# Side-chain replacements in an antibody Fv modelled against RelE

The target is RelE from Mucilaginibacter, the toxin of a toxin–antitoxin addiction module. The site addressed here combines a strand near its N terminus with neighbouring helical surfaces.

Target sequence: MYRLVVLKSAAEDIKESAKWYEEQKEGLGKRFKSQVLHKLNNVQRNPLLYAVKFSEQFRFAQVDVFPFLIVFEIVGDEVRVNSVFHTSRNPSRF

Starting Fv, heavy and light variable domains: VH: QVQLVQSGAEVRKPGASVKVSCKASGDTFNTYEISWVRQAPGQGLEWMGSIVVFIDTTAYAQKFQGRVTITADESTSTAYMELSSLRSEDTAIYYCARAGVFTKAGSSWGKGTLVTVSS VL: DIQMTQSPSTLSASIGDRVTITCRASEGVSTDLAWYQQKPGKAPKLLIYKASTLQSGAPSRFSGSGSGTDFTLTISSLQPDDFATYYCQQTYTDRLTFGGGTKLEIK

Backbone model:
Amino acid sequence: MYRLVVLKSAAEDIKESAKWYEEQKEGLGKRFKSQVLHKLNNVQRNPLLYAVKFSEQFRFAQVDVFPFLIVFEIVGDEVRVNSVFHTSRNPSRF
Amino acid sequence: QVQLVQSGAEVRKPGASVKVSCKASGDTFNTYEISWVRQAPGQGLEWMGSIVVFIDTTAYAQKFQGRVTITADESTSTAYMELSSLRSEDTAIYYCARAGVFTKAGSSWGKGTLVTVSS
Amino acid sequence: DIQMTQSPSTLSASIGDRVTITCRASEGVSTDLAWYQQKPGKAPKLLIYKASTLQSGAPSRFSGSGSGTDFTLTISSLQPDDFATYYCQQTYTDRLTFGGGTKLEIK
């Protein structure tokens, strides 16, 4: 069983995007957080289902409903979440 | 191995507030859900609420909605529970517990904080 | 909020007995149910989560079963250390609820 580690940068990404969605519509930020949590559960359980996509170390998981990617890596028995960003943004920021 | 260290016993008058702290050891504090559970003398366990730390999302039992506030400070690895408008029935031991974000079951518990409400 | 009803409220048993404690939810909670043991003056200790998964460090004589509304905690052969109060808790909704507890006493 892998241990989930959400780096500060990823936690800030989630909170910032959730705040933006909540400003657009009451409850939308909550829905965004829920979908991120659901995907993180899947990643923690089966992180190897997500192929390495960048720099021979980073894997991507698509957040359901919302156009966001979870960027993570596997380090030993840890799933380390580095960022959560909008799919139209330049991936090189991570 | 996570240890949860709670603040010391409190005595309060009816109508006052109390704030109990729960300090966790370790670098992964933000990946936890911290739950608050109380137990009045001779009574069962009563869930009050929780916080999922890294997304700052709280949930509260209906009974306590409006009287309880749960917060967390990642820089100090400390969660807080504040209960307002205290009554004698609020006399209880207050526990914090670490739960997995996905399982929600309390796998590690603090030793409890006795809060006594008396006139 | 979901009500959790435990039975019996008190149970007397002898060392070596097979002991069964039940928990019923007022509505379906899938397998999202935990069991705790509590001794006087001590914090609760997690035994079982997700209805049937044994917590690391919990004795293998404890087992859990059930889904939906009806759940069972079983102790296969009662030991002296097992005399305690047992609580179930649904972990299905955002507003968690405990059962009323079952006190297990020596006969």

Residues are numbered sequentially along each chain, not by an antibody numbering scheme. The target's strand contributes R3, L4 and V6 to the site, and its helices contribute A11, I14, K15, K30, K33, L37, L40, N41 and Q44. All structures and all changes in binding described here come from computation, and none has been checked by experiment. Each candidate is built from, and compared with, the best design so far, called the incumbent.

## CDR-H1 and the target strand

Heavy F29->S is predicted to improve binding. The phenylalanine has no steady contact with the target, and the serine only grazes target R3. Meanwhile heavy T31 loses its packing on target V5, and heavy F54 loses its packing on target I14. These contacts do not explain the gain, although removing a bulky residue may let the loop settle differently. The candidate becomes the incumbent.

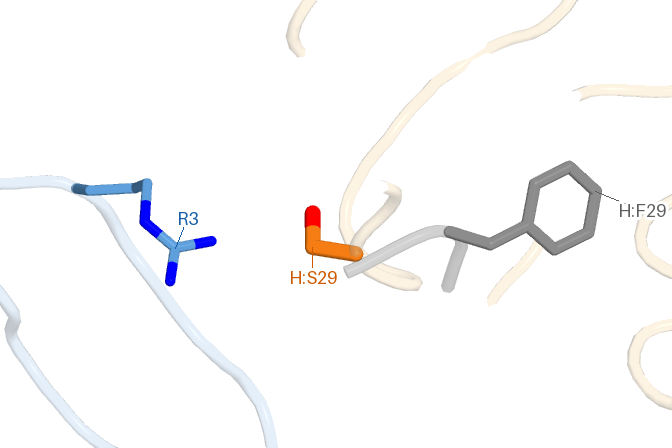
Heavy F29->S near target R3, with the old side chain in gray, the new one in orange and target residues in blue. Each close-up shows one of several predicted models, with close polar atoms joined by dashes; only those that persist from model to model count as bonds in the text.

## CDR-H2 and CDR-H3 at the nonpolar patch

Heavy I55->N ranks far lower. In the incumbent, the isoleucine packs against target I14, K33 and L37, and its backbone hydrogen-bonds to K33. With asparagine, the complex cannot be modelled reliably. An amide is probably a poor partner for two aliphatic residues and the hydrocarbon stem of a lysine, so the isoleucine stays.

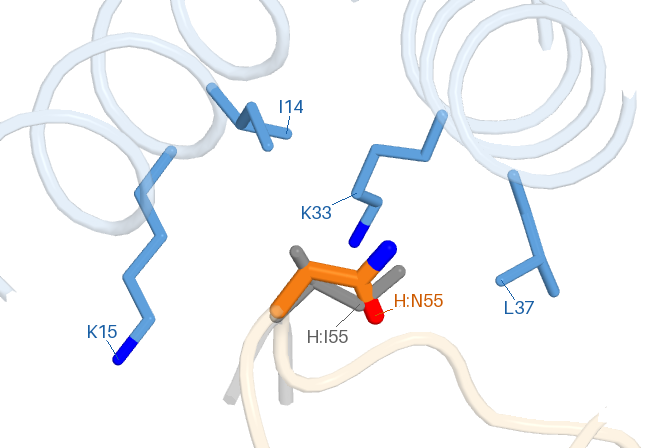
Heavy I55->N with target I14, K15, K33 and L37.

For heavy F102->Y, the predicted effect is strongly negative. The CDR-H3 phenylalanine lies against target L4, L37, L40, N41 and Q44. Tyrosine keeps only N41 from this group and otherwise meets target M1 and R45. The added hydroxyl seems not to fit among the leucines, displacing the ring from its nonpolar seat. The replacement is discarded.

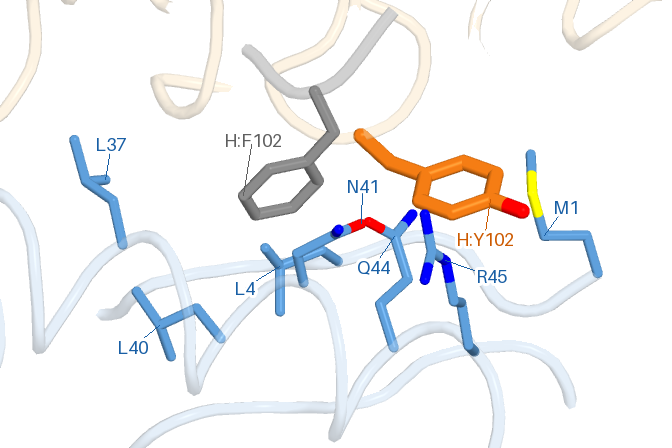
Heavy F102->Y with target M1, L4, L37, L40, N41, Q44 and R45.

Heavy F54->S is computed to be highly unfavorable. The phenylalanine covers target V6, L37 and L40, bridging strand and helix, whereas serine merely brushes target V6, A11 and K15. Heavy I55 gains packing on target A11 and heavy D56 gains a backbone hydrogen bond to target K33, but these apparently cannot make up for the ring. The incumbent is unchanged.

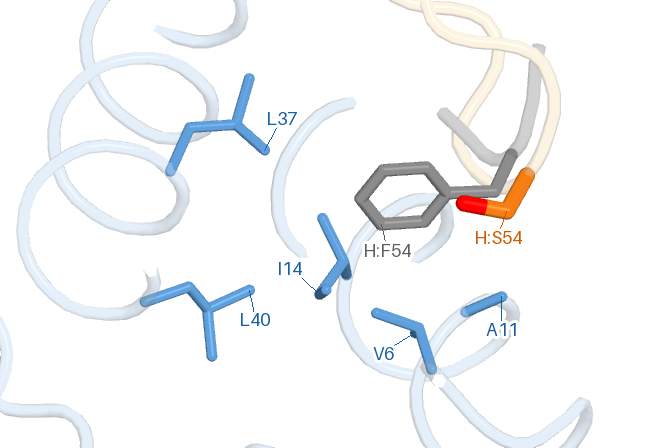
Heavy F54->S with target V6, A11, I14, L37 and L40.

## The lysine edge and its surroundings

Heavy T57->D ranks higher. The threonine hydrogen-bonds to target K33, while the aspartate packs on that lysine and forms a salt bridge with target K30. Backbone hydrogen bonds also appear from heavy D56 to target K33 and from heavy T58 to target K30. A carboxylate suits this positively charged edge and plausibly draws the adjoining backbone into place. The replacement is carried forward.

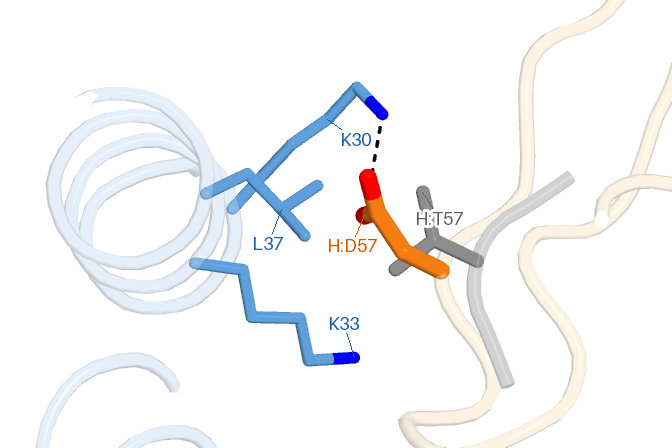
Heavy T57->D with target K30, K33 and L37.

Heavy E33->Q together with light Y92->F is predicted to improve binding. Neither position, in CDR-H1 and CDR-L3 respectively, touches the target steadily before or after, so contacts offer no explanation. One replacement removes a charge and the other a hydroxyl, which could affect the loops indirectly, but their contributions cannot be separated. Both join heavy S29 and D57 in the incumbent.

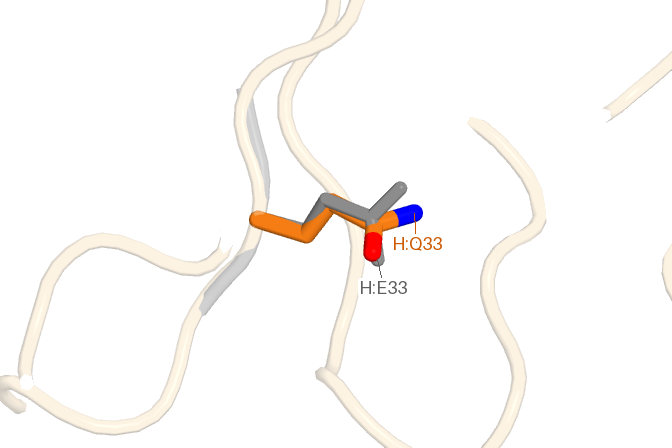
Heavy E33->Q, with no target residue close enough to be drawn.

Combining heavy V52->I with heavy D57->G gives a strongly negative predicted effect. The valine packs on target L37, which the larger isoleucine hardly reaches. Glycine gives up the salt bridge to target K30 and most of the contact with target K33, and the backbone bond from heavy T58 to target K30 disappears. Loss of the acid is a plausible cause, although the isoleucine may also contribute. Neither replacement is kept.

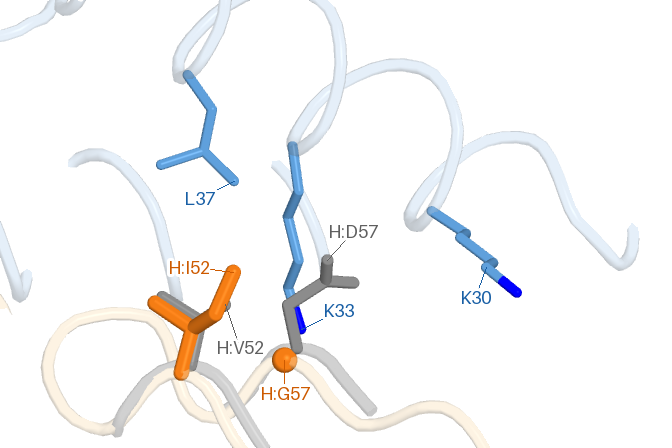
Heavy D57->G and heavy V52->I with target K30, K33 and L37.

## Around target V6, I14 and L37

The candidate carrying heavy N30->G and heavy I55->N ranks far below the incumbent. Heavy N30 hydrogen-bonds to the backbone of target V6, whereas glycine only skims target R3 and L4. Asparagine at heavy 55 retains the packing and backbone bond with target K33 but leaves target I14 and L37.

Nearby contacts rearrange: heavy F54 picks up target I14, and heavy V101 and F102 pick up target L37. In exchange, heavy V52 loses target L37, heavy D56 loses target K33 and heavy F102 loses target Q44. Since heavy I55->N is already very unfavorable alone in an earlier background, this discarded pair says little about heavy N30.

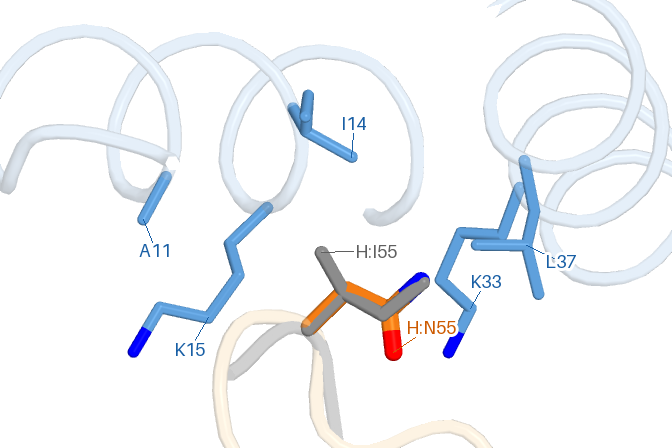
Heavy I55->N with target A11, I14, K15, K33 and L37.

Heavy F54->Y is predicted to impair binding severely. In the current incumbent the phenylalanine packs on target V6, A11 and L37, and tyrosine holds on to V6 alone. Heavy T31 gains a hydrogen bond to the backbone of target L4 and packing on target V5, yet the phenylalanine is retained. As at heavy 102, a hydroxyl on the ring seems ill suited to nonpolar surroundings.

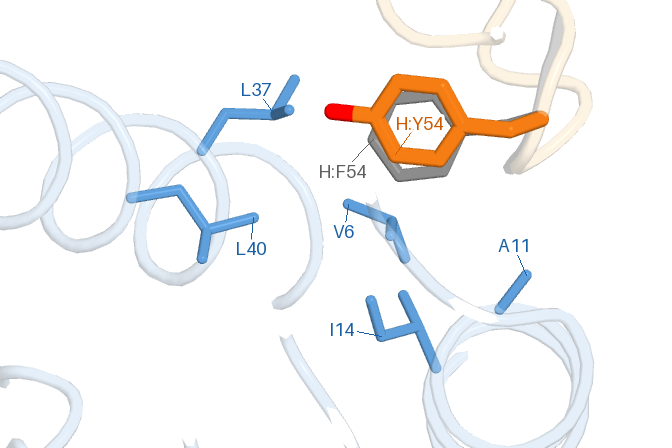
Heavy F54->Y with target V6, A11, I14, L37 and L40.

Heavy V52->W paired with heavy I55->G is computed to be very unfavorable. Both original residues rest on target L37, and the isoleucine also engages target I14 and K33. No dependable binding geometry emerges for the candidate, which is dropped. Tryptophan could crowd the helix while glycine leaves a gap beside it, but neither effect is isolated.

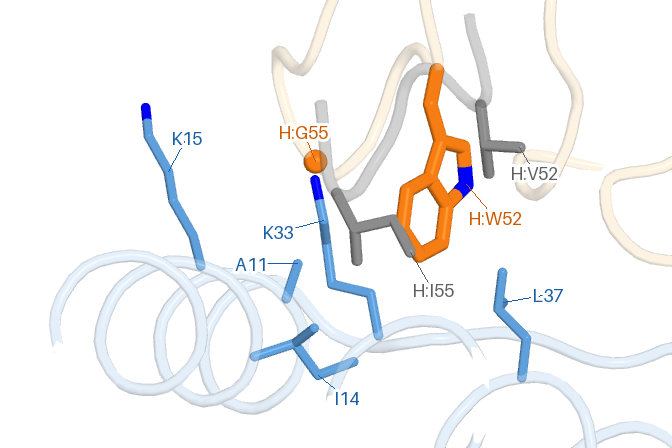
Heavy I55->G and heavy V52->W with target A11, I14, K15, K33 and L37.

## The two aromatic positions and their neighbours

Heavy F102->I ranks much lower. The phenylalanine packs on target L4, L40, N41 and Q44 in this incumbent, while isoleucine reaches only N41. Hydrophobicity alone therefore appears insufficient, as a short, branched side chain lacks the reach and flat face of the ring. The incumbent stands.

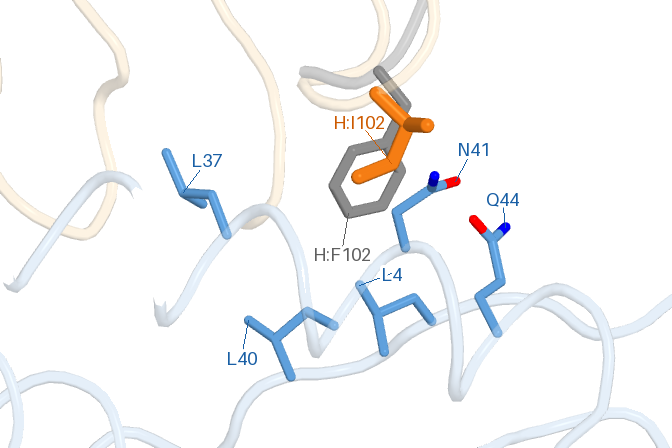
Heavy F102->I with target L4, L37, L40, N41 and Q44.

With heavy F54->L and heavy D57->G together, the predicted effect is sharply negative. The pair removes both the ring lying on target V6, A11 and L37 and the acid lying against target K30 and K33. The resulting placement is too uncertain to assign new contacts. The candidate is set aside, without showing whether leucine alone would be tolerated.

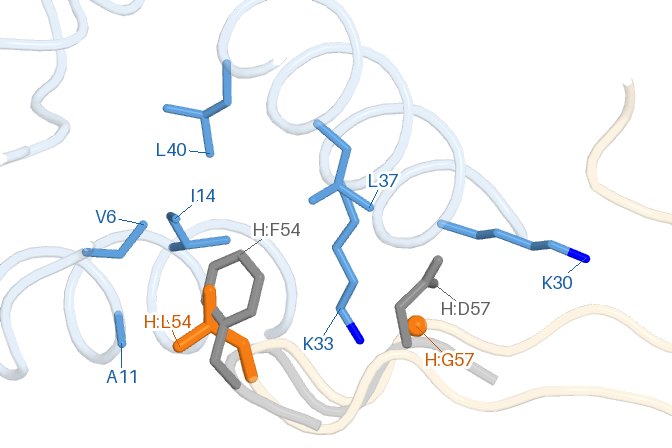
Heavy F54->L and heavy D57->G with target V6, A11, I14, K30, K33, L37 and L40.

Heavy T58->Y plus heavy F102->N is predicted to impair binding greatly. The backbone bond from heavy 58 to target K30 survives, as it needs no particular side chain. Asparagine at heavy 102 packs on target N41 and hydrogen-bonds to its backbone, but abandons target L4, L40 and Q44. Heavy T31 gains contacts with target L4 and V5, while light K50 comes close to the like-charged target R45. The lost ring is the likelier cause, though the tyrosine is not tested alone, and neither replacement is adopted.

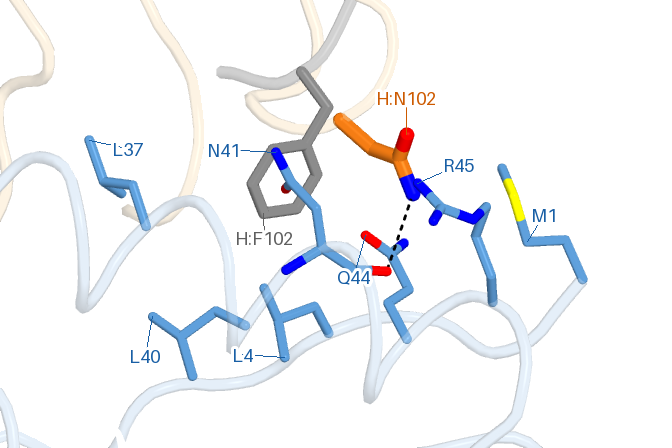
Heavy F102->N with target M1, L4, L37, L40, N41, Q44 and R45.

Heavy F54->G is computed to be unfavorable. Packing on target V6, A11 and L37 gives way to a backbone hydrogen bond with target K15, and heavy V52 and I55 both lose target L37. Along the strand, heavy N30 switches its hydrogen bond from target V6 to R3, and heavy T31 bonds to the backbones of target L4 and V6. This rearrangement may explain why the penalty is milder than with serine or tyrosine; side-chain size alone does not. The phenylalanine again stays.

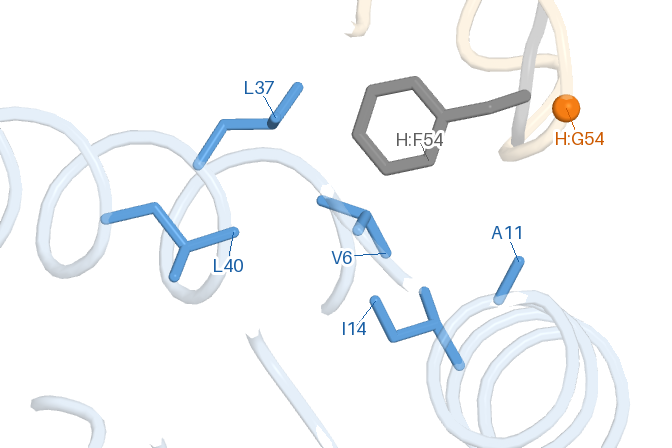
Heavy F54->G with target V6, A11, I14, L37 and L40.

Heavy F102->S ranks far lower than the incumbent. Serine packs on target N41 and hydrogen-bonds to target Q44, but the ring's contacts with target L4 and L40 are gone. Light K50 again approaches target R45, and framework residue heavy E74 loses its salt bridge with target K15. A new polar bond seems a poor exchange for covering the leucines, and the replacement is not taken up.

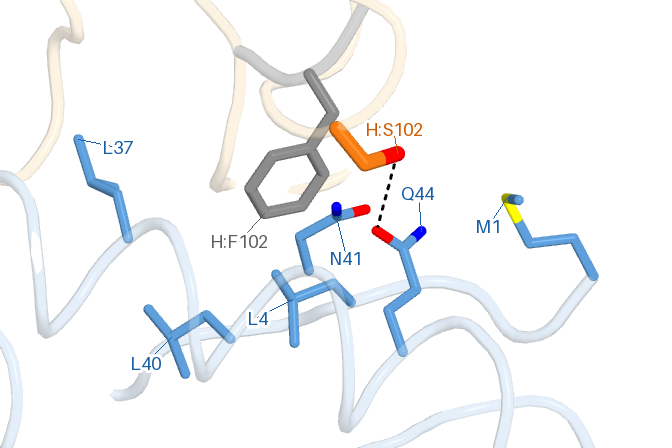
Heavy F102->S with target M1, L4, L37, L40, N41 and Q44.

For heavy F54->Y combined with light D94->T, the predicted effect is strongly negative. Tyrosine only grazes target A11 and K15, in place of the phenylalanine's packing on target V6, A11 and L37. Threonine gives up the salt bridge from light D94 to target K30 and makes no steady contact. Because the tyrosine alone already ranks far lower, the value of that bridge remains unresolved. The incumbent is kept.

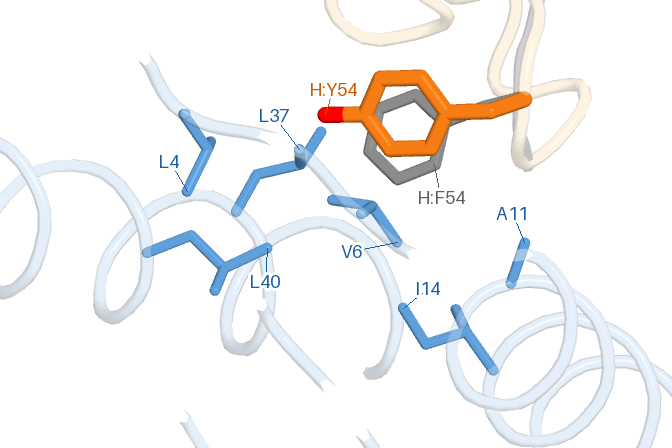
Heavy F54->Y with target L4, V6, A11, I14, L37 and L40.

## The interface as a whole

The best design carries heavy F29->S, heavy E33->Q, heavy T57->D and light Y92->F. It ranks far above the starting Fv, and its interface is predicted with confidence.

Sequence of this design: VH: QVQLVQSGAEVRKPGASVKVSCKASGDTSNTYQISWVRQAPGQGLEWMGSIVVFIDDTAYAQKFQGRVTITADESTSTAYMELSSLRSEDTAIYYCARAGVFTKAGSSWGKGTLVTVSS VL: DIQMTQSPSTLSASIGDRVTITCRASEGVSTDLAWYQQKPGKAPKLLIYKASTLQSGAPSRFSGSGSGTDFTLTISSLQPDDFATYYCQQTFTDRLTFGGGTKLEIK

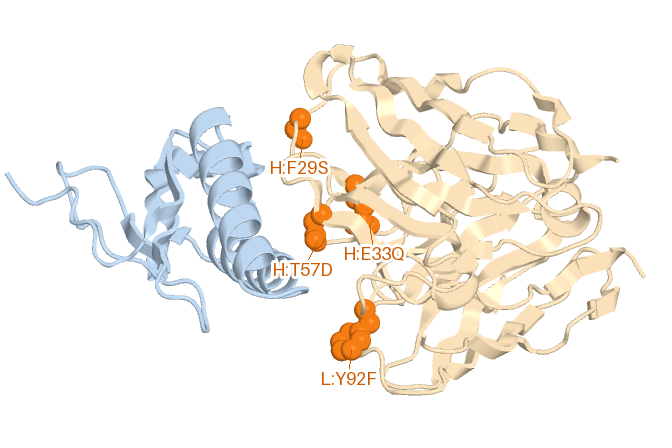
The whole final complex, with the target in pale blue, the binder in pale orange and side chains that differ from the start as orange spheres.

The predictions favor a nonpolar core with acidic residues at its edge. Phenylalanine is preferred at heavy 54, over target V6, A11 and L37, and at heavy 102, over target L4, L40, N41 and Q44. Heavy I55 supplies aliphatic packing on target I14, K33 and L37, with heavy V52 alongside on L37.

At the edge, the predictions favor aspartate at heavy 57, facing target K30 and K33 and flanked by backbone bonds from heavy D56 and T58. The salt bridges from light D94 to target K30 and heavy E74 to target K15 are also present, as are the contacts of heavy N30 and T31 with target V6, but none is tested in isolation. Heavy S29 and the pair of heavy Q33 and light F92 are favored for reasons the contacts do not reveal.

The changes to avoid, by these predictions, are adding a hydroxyl to either phenylalanine, exchanging either for a smaller residue, and placing a polar side chain such as asparagine at heavy 55. In these candidates, new hydrogen bonds do not compensate for lost packing on the target's nonpolar patch.